Biochemist: The target is an XRE-family transcriptional regulator from Flavobacterium: MLSKKHICNFIAKKWIIDKKDEEGKDISFTSYGNQCDLVTSTISKIASDEGYNIPINTLIKILRKEEMTLSQFFIECEREYF

The starting minibinder is: DIEEFFKRFAKDKSLLQEAFEELIEEGMTKSAARGLYEYFKEQISPDEREELEKIYEEFMKKMKN

Here is the predicted structure of the unmutated complex.
Amino acid sequence: MLSKKHICNFIAKKWIIDKKDEEGKDISFTSYGNQCDLVTSTISKIASDEGYNIPINTLIKILRKEEMTLSQFFIECEREYF
Amino acid sequence: DIEEFFKRFAKDKSLLQEAFEELIEEGMTKSAARGLYEYFKEQISPDEREELEKIYEEFMKKMKN
């Protein structure tokens, strides 16, 4: 069963941690947050070891930026951990 | 009636209705549908959860085949 930790860890692994900008530099939490219209502290919580129960509006903002549907997100997230 | 249920839960929840409909259309796994349901259930008030559960059970019946 998917948990809040699985959801946040998948987001961080797929789109935040060790990702590069156009200059080849690691993307900052602030920069990623700006791209999604989210504050830096939200990105930090998503990237933390425990994650958190990410609000649906926050998840939708990330999925809008990444051009992924909610259903596809849950399918891919499940494949990663099960 | 899934549309009617999600209209009660405001505009934010319209995206979840769309996701459930897409899951039916795509023939997605029951496990992914359950994950979406559990996530959405944690986002809404306790008063709304009973109605969501009834709609989810109807949705899962359609996915058994």
């Amino acid at each position: 069963m998917l948990s809040k930790k699985h959801i946040c860890n998948f987001i961080a692994k797929k789109w935040i941690i060790d990702k590069k900008d156009e200059e080849g530099k690691d993307i900052s939490f602030t920069s990623y947050g700006n791209q999604c219209d989210l504050v830096t502290s939200t990105i930090s919580k998503i990237a933390s070891d425990e994650g958190y129960n990410i609000p649906i509006n926050t998840l939708i903002k990330i999925l809008r930026k990444e051009e992924m549907t909610l259903s596809q997100f849950f399918i891919e997230c499940e494949r990663e951990y099960f | 009636d899934i549309e009617e249920f999600f209209k009660r839960f405001a505009k934010d929840k319209s995206l979840l209705q769309e996701a459930f409909e897409e899951l039916i259309e795509e023939g997605m796994t029951k496990s992914a549908a359950r994950g979406l349901y559990e996530y959405f259930k944690e986002q809404i008030s306790p008063d709304e959860r009973e109605e969501l559960e009834k709609i989810y059970e109807e949705f899962m019946k359609k996915m058994k085949n």

Structural biologist: All structures and binding changes here are computed predictions, not measurements.

Biochemist: Do the binder replacements G35->H, F40->L and Q43->A bring a gain of affinity?

Structural biologist: No, they reduce predicted affinity, so the starting design remains the baseline. Neither version has a reliable placement on the target, so contacts cannot explain the drop.

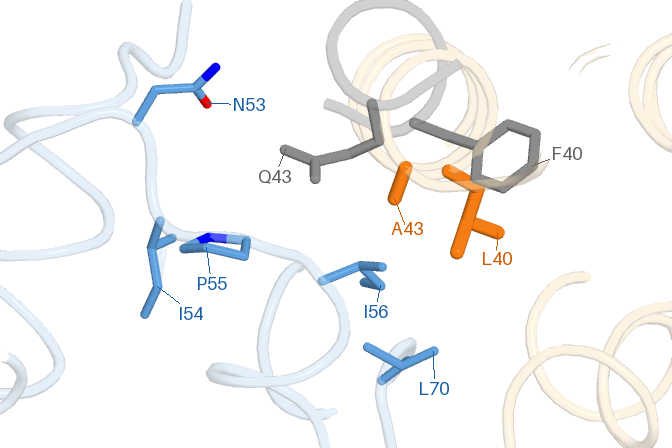
Q43->A and F40->L near target N53, I56 and L70, with old side chains gray, new ones orange and target residues blue. The close-ups each come from a single predicted structure, whose polar contacts are dashed; the text counts only contacts that most of the models share.

Biochemist: In what direction, if any, would L36->A move binding?

Structural biologist: Downward, in the prediction, so L36 stays. Alanine removes hydrophobic bulk from the binder's second helix, but neither design docks convincingly enough to show why that matters.

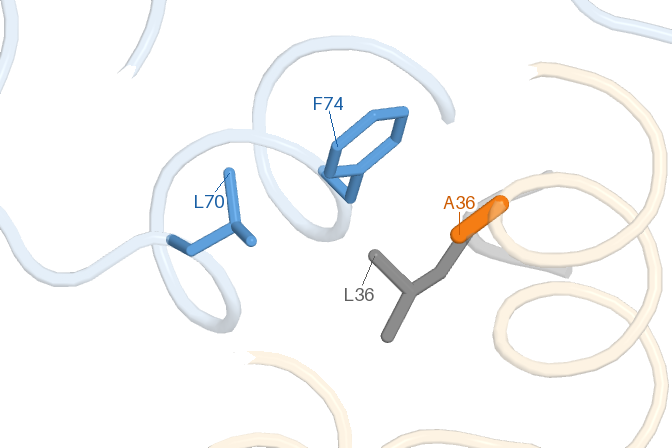
L36->A near target L70 and F74.

Biochemist: If the L23->M variant were made, would it lose grip?

Structural biologist: No, its predicted grip tightens greatly, and it becomes the baseline. The binder now has a defined placement, with M23 in its first helix against target S71 and I75. Flexible methionine may fit where branched leucine cannot.

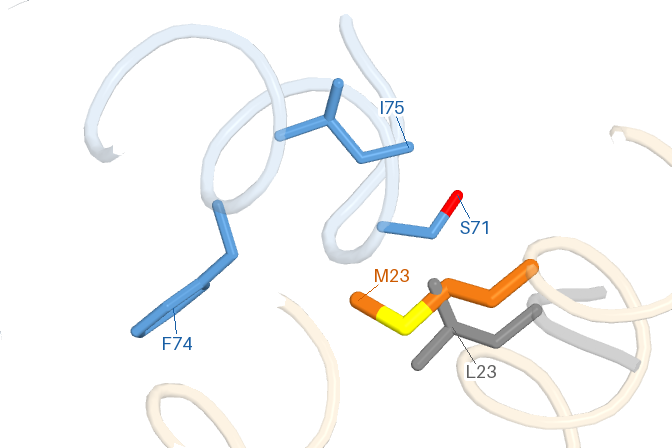
L23->M near target S71, F74 and I75.

Biochemist: What happens if we go with L36->A, E38->N and P46->E?

Structural biologist: Predicted binding gets much weaker, and the placement becomes uncertain. In the baseline, L36 rests against target L70 and F74, E38 meets target M1, and P46 has no lasting contact. Shrinking L36 plausibly leaves a hydrophobic gap, though this step doesn't isolate it.

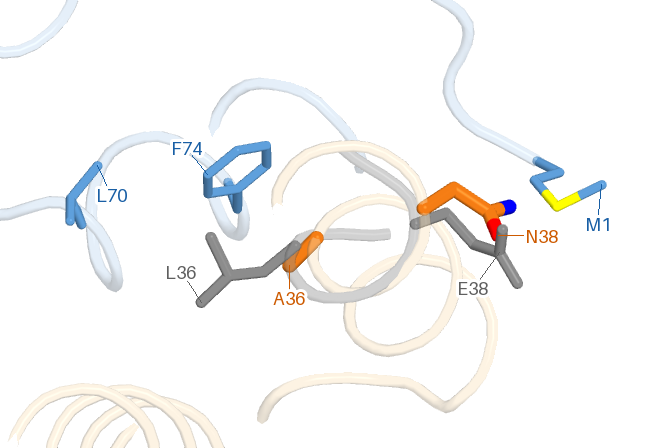
L36->A and E38->N near target M1, L70 and F74.

Biochemist: Would A32->T make the binder better?

Structural biologist: Probably not; it looks far worse, with no dependable docking. In the second helix, A32 sits against target I75 and makes a backbone hydrogen bond to target E78. Threonine's branched side chain may crowd that close approach.

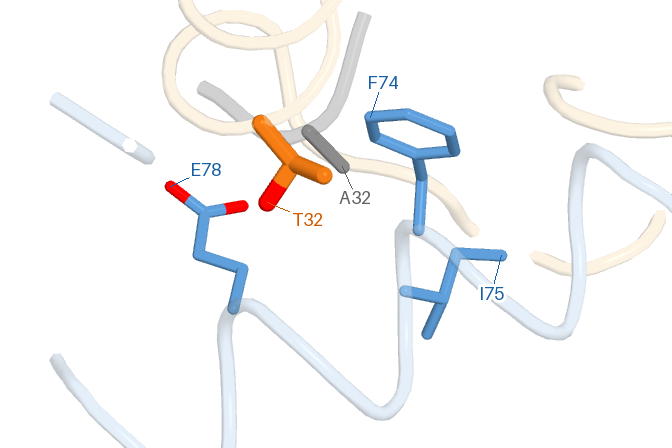
A32->T, overlaid on the baseline's placement, near target F74, I75 and E78.

Biochemist: Do E22->G, R34->N and F40->R raise affinity?

Structural biologist: No, predicted affinity falls. Glycine loses E22's hydrogen bonds to target T69 and S71, N34 loses a faint contact with target M1, and R40 keeps target I56 but loses L70. Binder L15, Y39 and Q43 also shed contacts, so the damage may be shared.

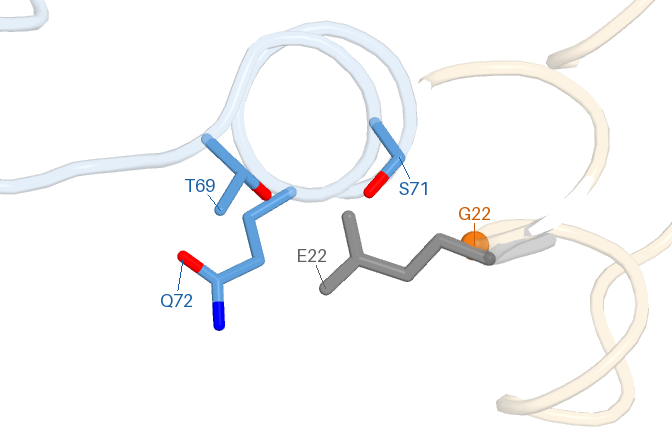
E22->G near target T69, S71 and Q72.

Biochemist: Which way, if any, would E38->M move binding?

Structural biologist: Sharply downward, as modelled. Methionine only grazes target M1, which glutamate lies against, and binder E22 loses its packing against target S71. A polar residue may suit this spot better, but these small changes hardly explain so large a drop.

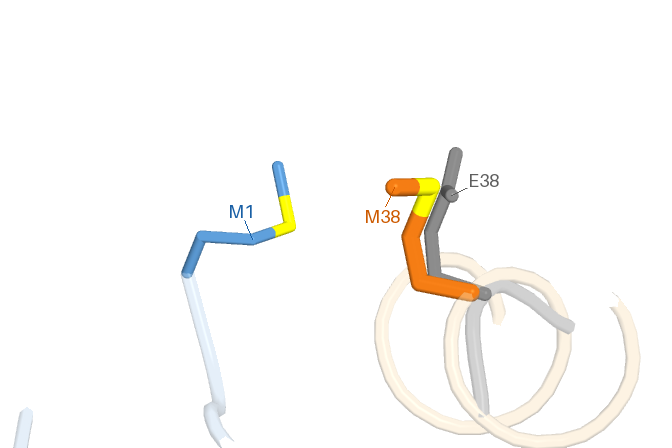
E38->M near target M1.

Biochemist: Would a variant with L15->Y, Y39->R and F40->I lose grip?

Structural biologist: Yes, its predicted grip loosens greatly, leaving no clear placement. Baseline Y39 nestles among target I7, I54, I56, L59 and F74 and hydrogen-bonds to the backbone of target I54, P55 and I56. L15 covers target I60, and F40 covers target I56 and L70. Arginine's charge in Y39's greasy pocket is a likely culprit, though all three could contribute.

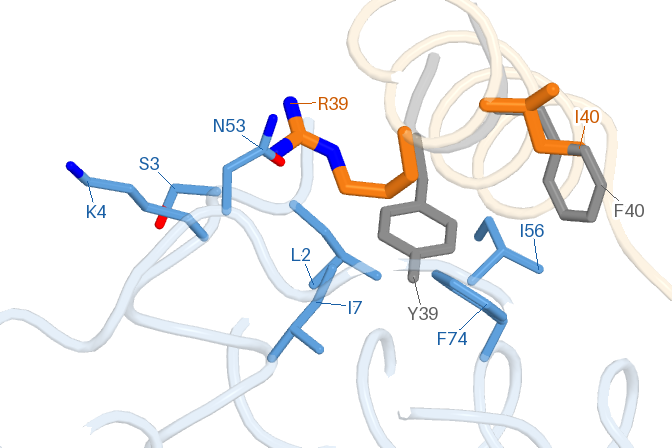
Y39->R and F40->I near target I7, I56 and F74.

Biochemist: What happens to binding with K11->W, D12->L and E38->N?

Structural biologist: It improves in the prediction, and all three join the baseline. Where K11 only brushes target N57, W11 lies across I56, N57 and I60. L12 keeps the contact with target I56, now hydrophobic on both sides, and N38 still meets target M1. Better hydrophobic coverage by the first helix may outweigh binder E22's lost hydrogen bond to target S71.

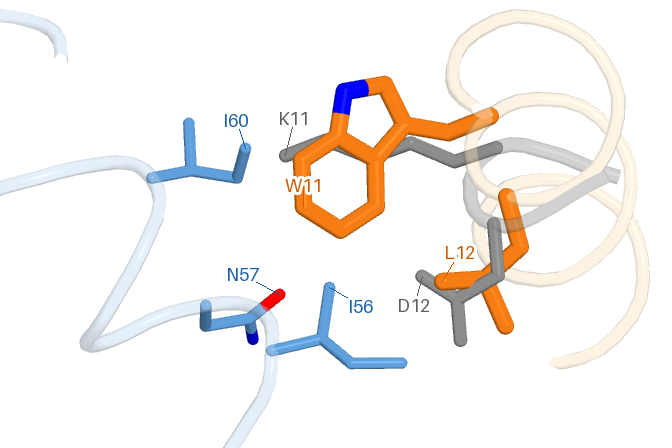
K11->W and D12->L near target I56, N57 and I60.

Biochemist: Would M23->Q, L36->K and F40->Y improve the binder?

Structural biologist: Probably not; it looks much worse and no longer docks reliably. Baseline M23 touches target S71, while L36 and F40 together cover target I56, L70 and F74. Each replacement adds polarity, which is presumably costly to bury against this largely hydrophobic surface.

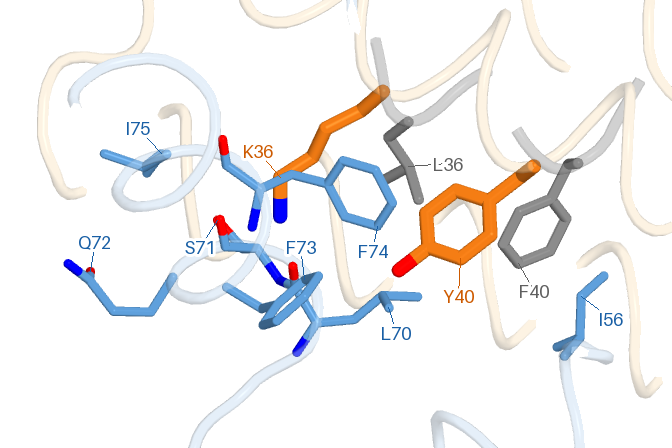
F40->Y and L36->K, overlaid on the baseline's placement, near target I56, L70 and F74.

Biochemist: Is A19->R with E22->R and Y39->H a gain-of-affinity combination?

Structural biologist: No, computed affinity drops steeply, and the placement is unresolved. Arginine may be too bulky where A19 meets target L70 and S71, and may not reproduce E22's hydrogen bond to target T69. Histidine probably lacks Y39's reach. This step cannot separate those effects.

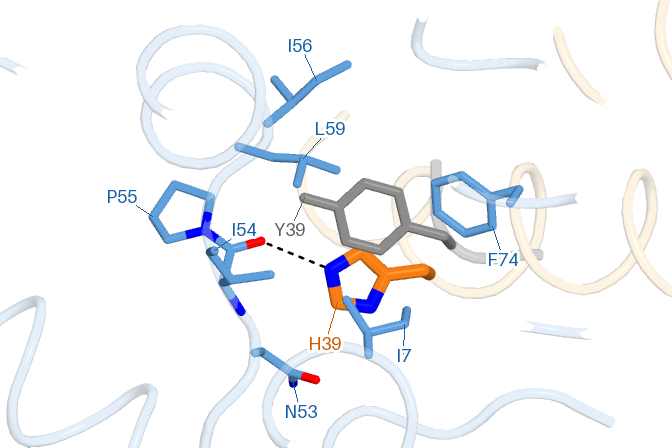
Y39->H near target I7, I54, P55, I56, L59 and F74.

Biochemist: In what direction, if any, would W11->K move binding?

Structural biologist: Downward, by prediction, so W11 stays. Restoring lysine gives up the contacts with target I56, N57 and I60 and makes no stable new ones. This shows that tryptophan contributes in its own right, probably through its broad ring.

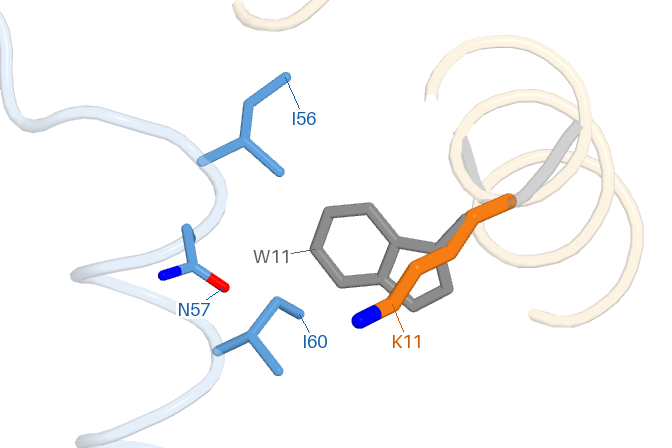
W11->K near target I56, N57 and I60.

Biochemist: Would F40->R alone cost the binder any grip?

Structural biologist: Yes, its modelled grip loosens severely, and it finds no settled placement. F40 bridges target I56 and L70, so a charged side chain likely disrupts a hydrophobic seal.

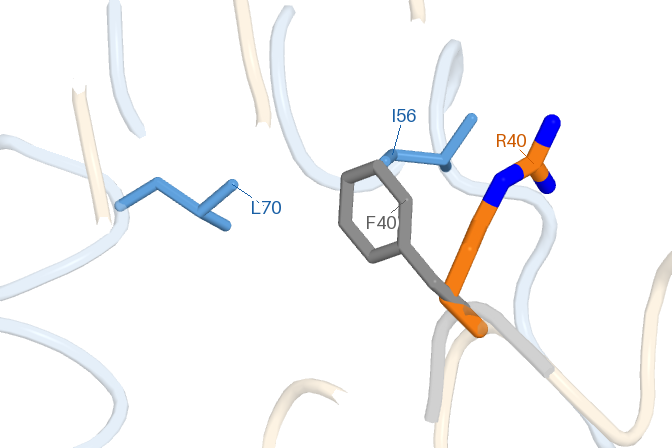
F40->R near target I56 and L70.

Biochemist: What happens if we go with L15->D, Y39->D and Q43->K?

Structural biologist: Expected binding gets far weaker, with docking uncertain. The aspartates put charge where L15 meets target I60 and where Y39 fills its pocket. Lysine replaces an amide that hydrogen-bonds to target N53 and the backbone of I54 and I56. Any of these could hurt.

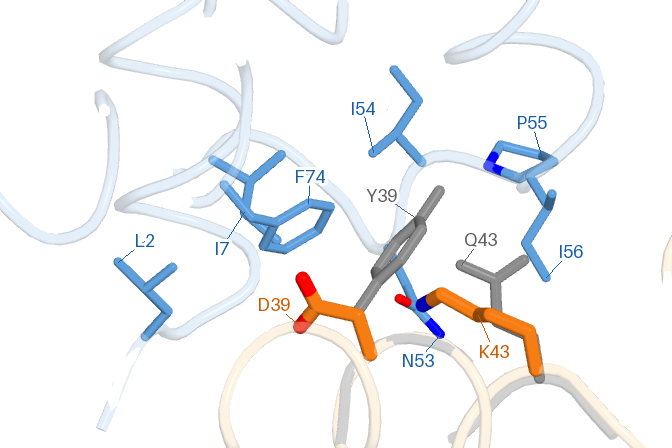
Y39->D and Q43->K, overlaid on the baseline's placement, near target N53, I54, I56 and F74.

Biochemist: Would M28->A make the binder better?

Structural biologist: Probably, yes, and it enters the baseline. This loop residue still touches target I75. Binder M23 gains contact with I75 and a backbone hydrogen bond to target S71, and binder S31 meets target E78. However, W11 and L15 leave target I60, and Q43 loses its hydrogen bond to target N53. The smaller side chain may let the binder settle differently.

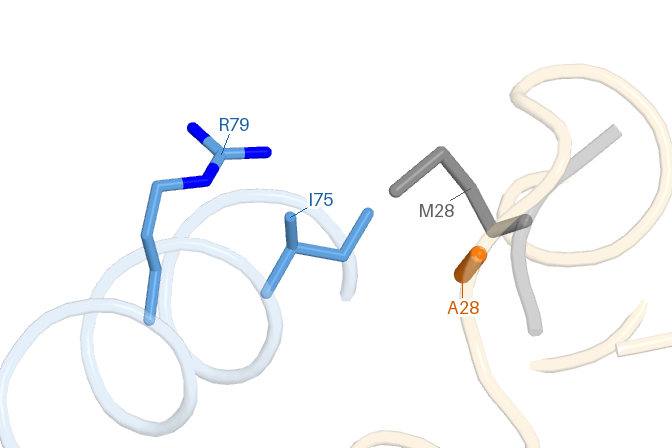
M28->A near target I75 and R79.

Biochemist: Do D1->S, T29->P and M63->L bring a gain of affinity?

Structural biologist: Yes, predicted affinity improves, and all three are kept. None of the new loop residues steadily touches the target; previously, T29 just skims target E78. W11 and L15 regain target I60, while M23 loses its newly gained contacts and A32 its packing against E78. Proline might stiffen its loop, but the contacts don't settle the cause.

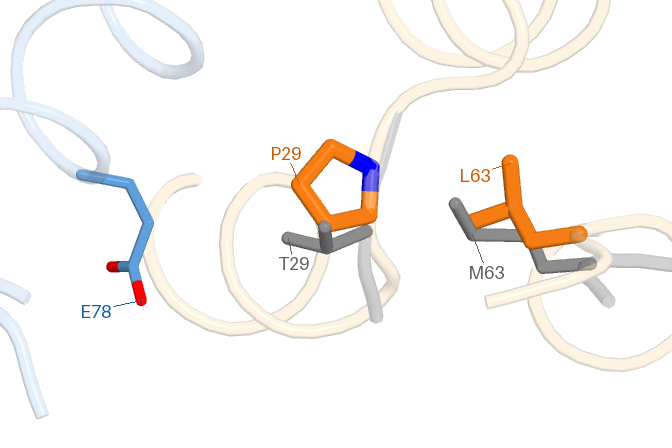
T29->P and M63->L, shown with target E78.

Biochemist: Which design is best overall?

Structural biologist: This one, which has a confidently modelled interface and is predicted to bind far better than the start. It carries D1->S, K11->W, D12->L, L23->M, M28->A, T29->P, E38->N and M63->L: SIEEFFKRFAWLKSLLQEAFEEMIEEGAPKSAARGLYNYFKEQISPDEREELEKIYEEFMKKLKN

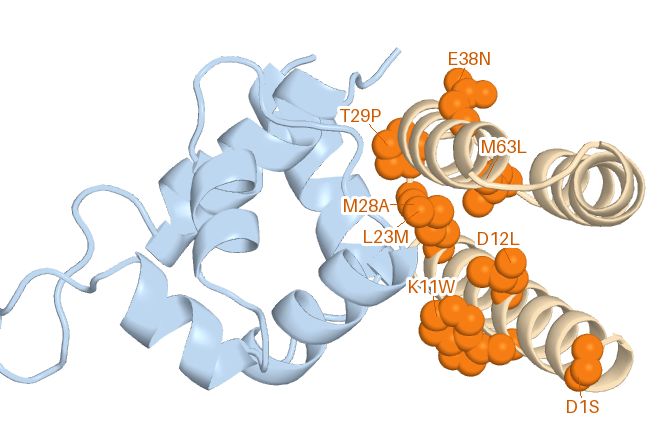
The final complex, with the target pale blue, the binder pale orange and side chains that differ from the start as orange spheres.

Biochemist: So what does this target want from a binder?

Structural biologist: The predictions favor hydrophobic coverage from two helices. On the second, L36 and F40 cover target I56, L70 and F74, while Y39 combines an aromatic ring with hydrogen bonds to the target's backbone. On the first, broad W11 joins L12 and L15 over target I56 and I60, and flexible M23 lies against target S71. Small alanines suit binder positions 28 and 32, beside target I75, and perhaps position 19.

Around that core, they favor polar partners: binder E22 for target T69, E26 for Q72, S31 for E78, and Q43 for the backbone of I54 and I56. These roles, like Y39's, rest on contacts or combined replacements rather than isolated ones. The predictions argue against charge in the core, shrinking L36, threonine at 32 and methionine at 38.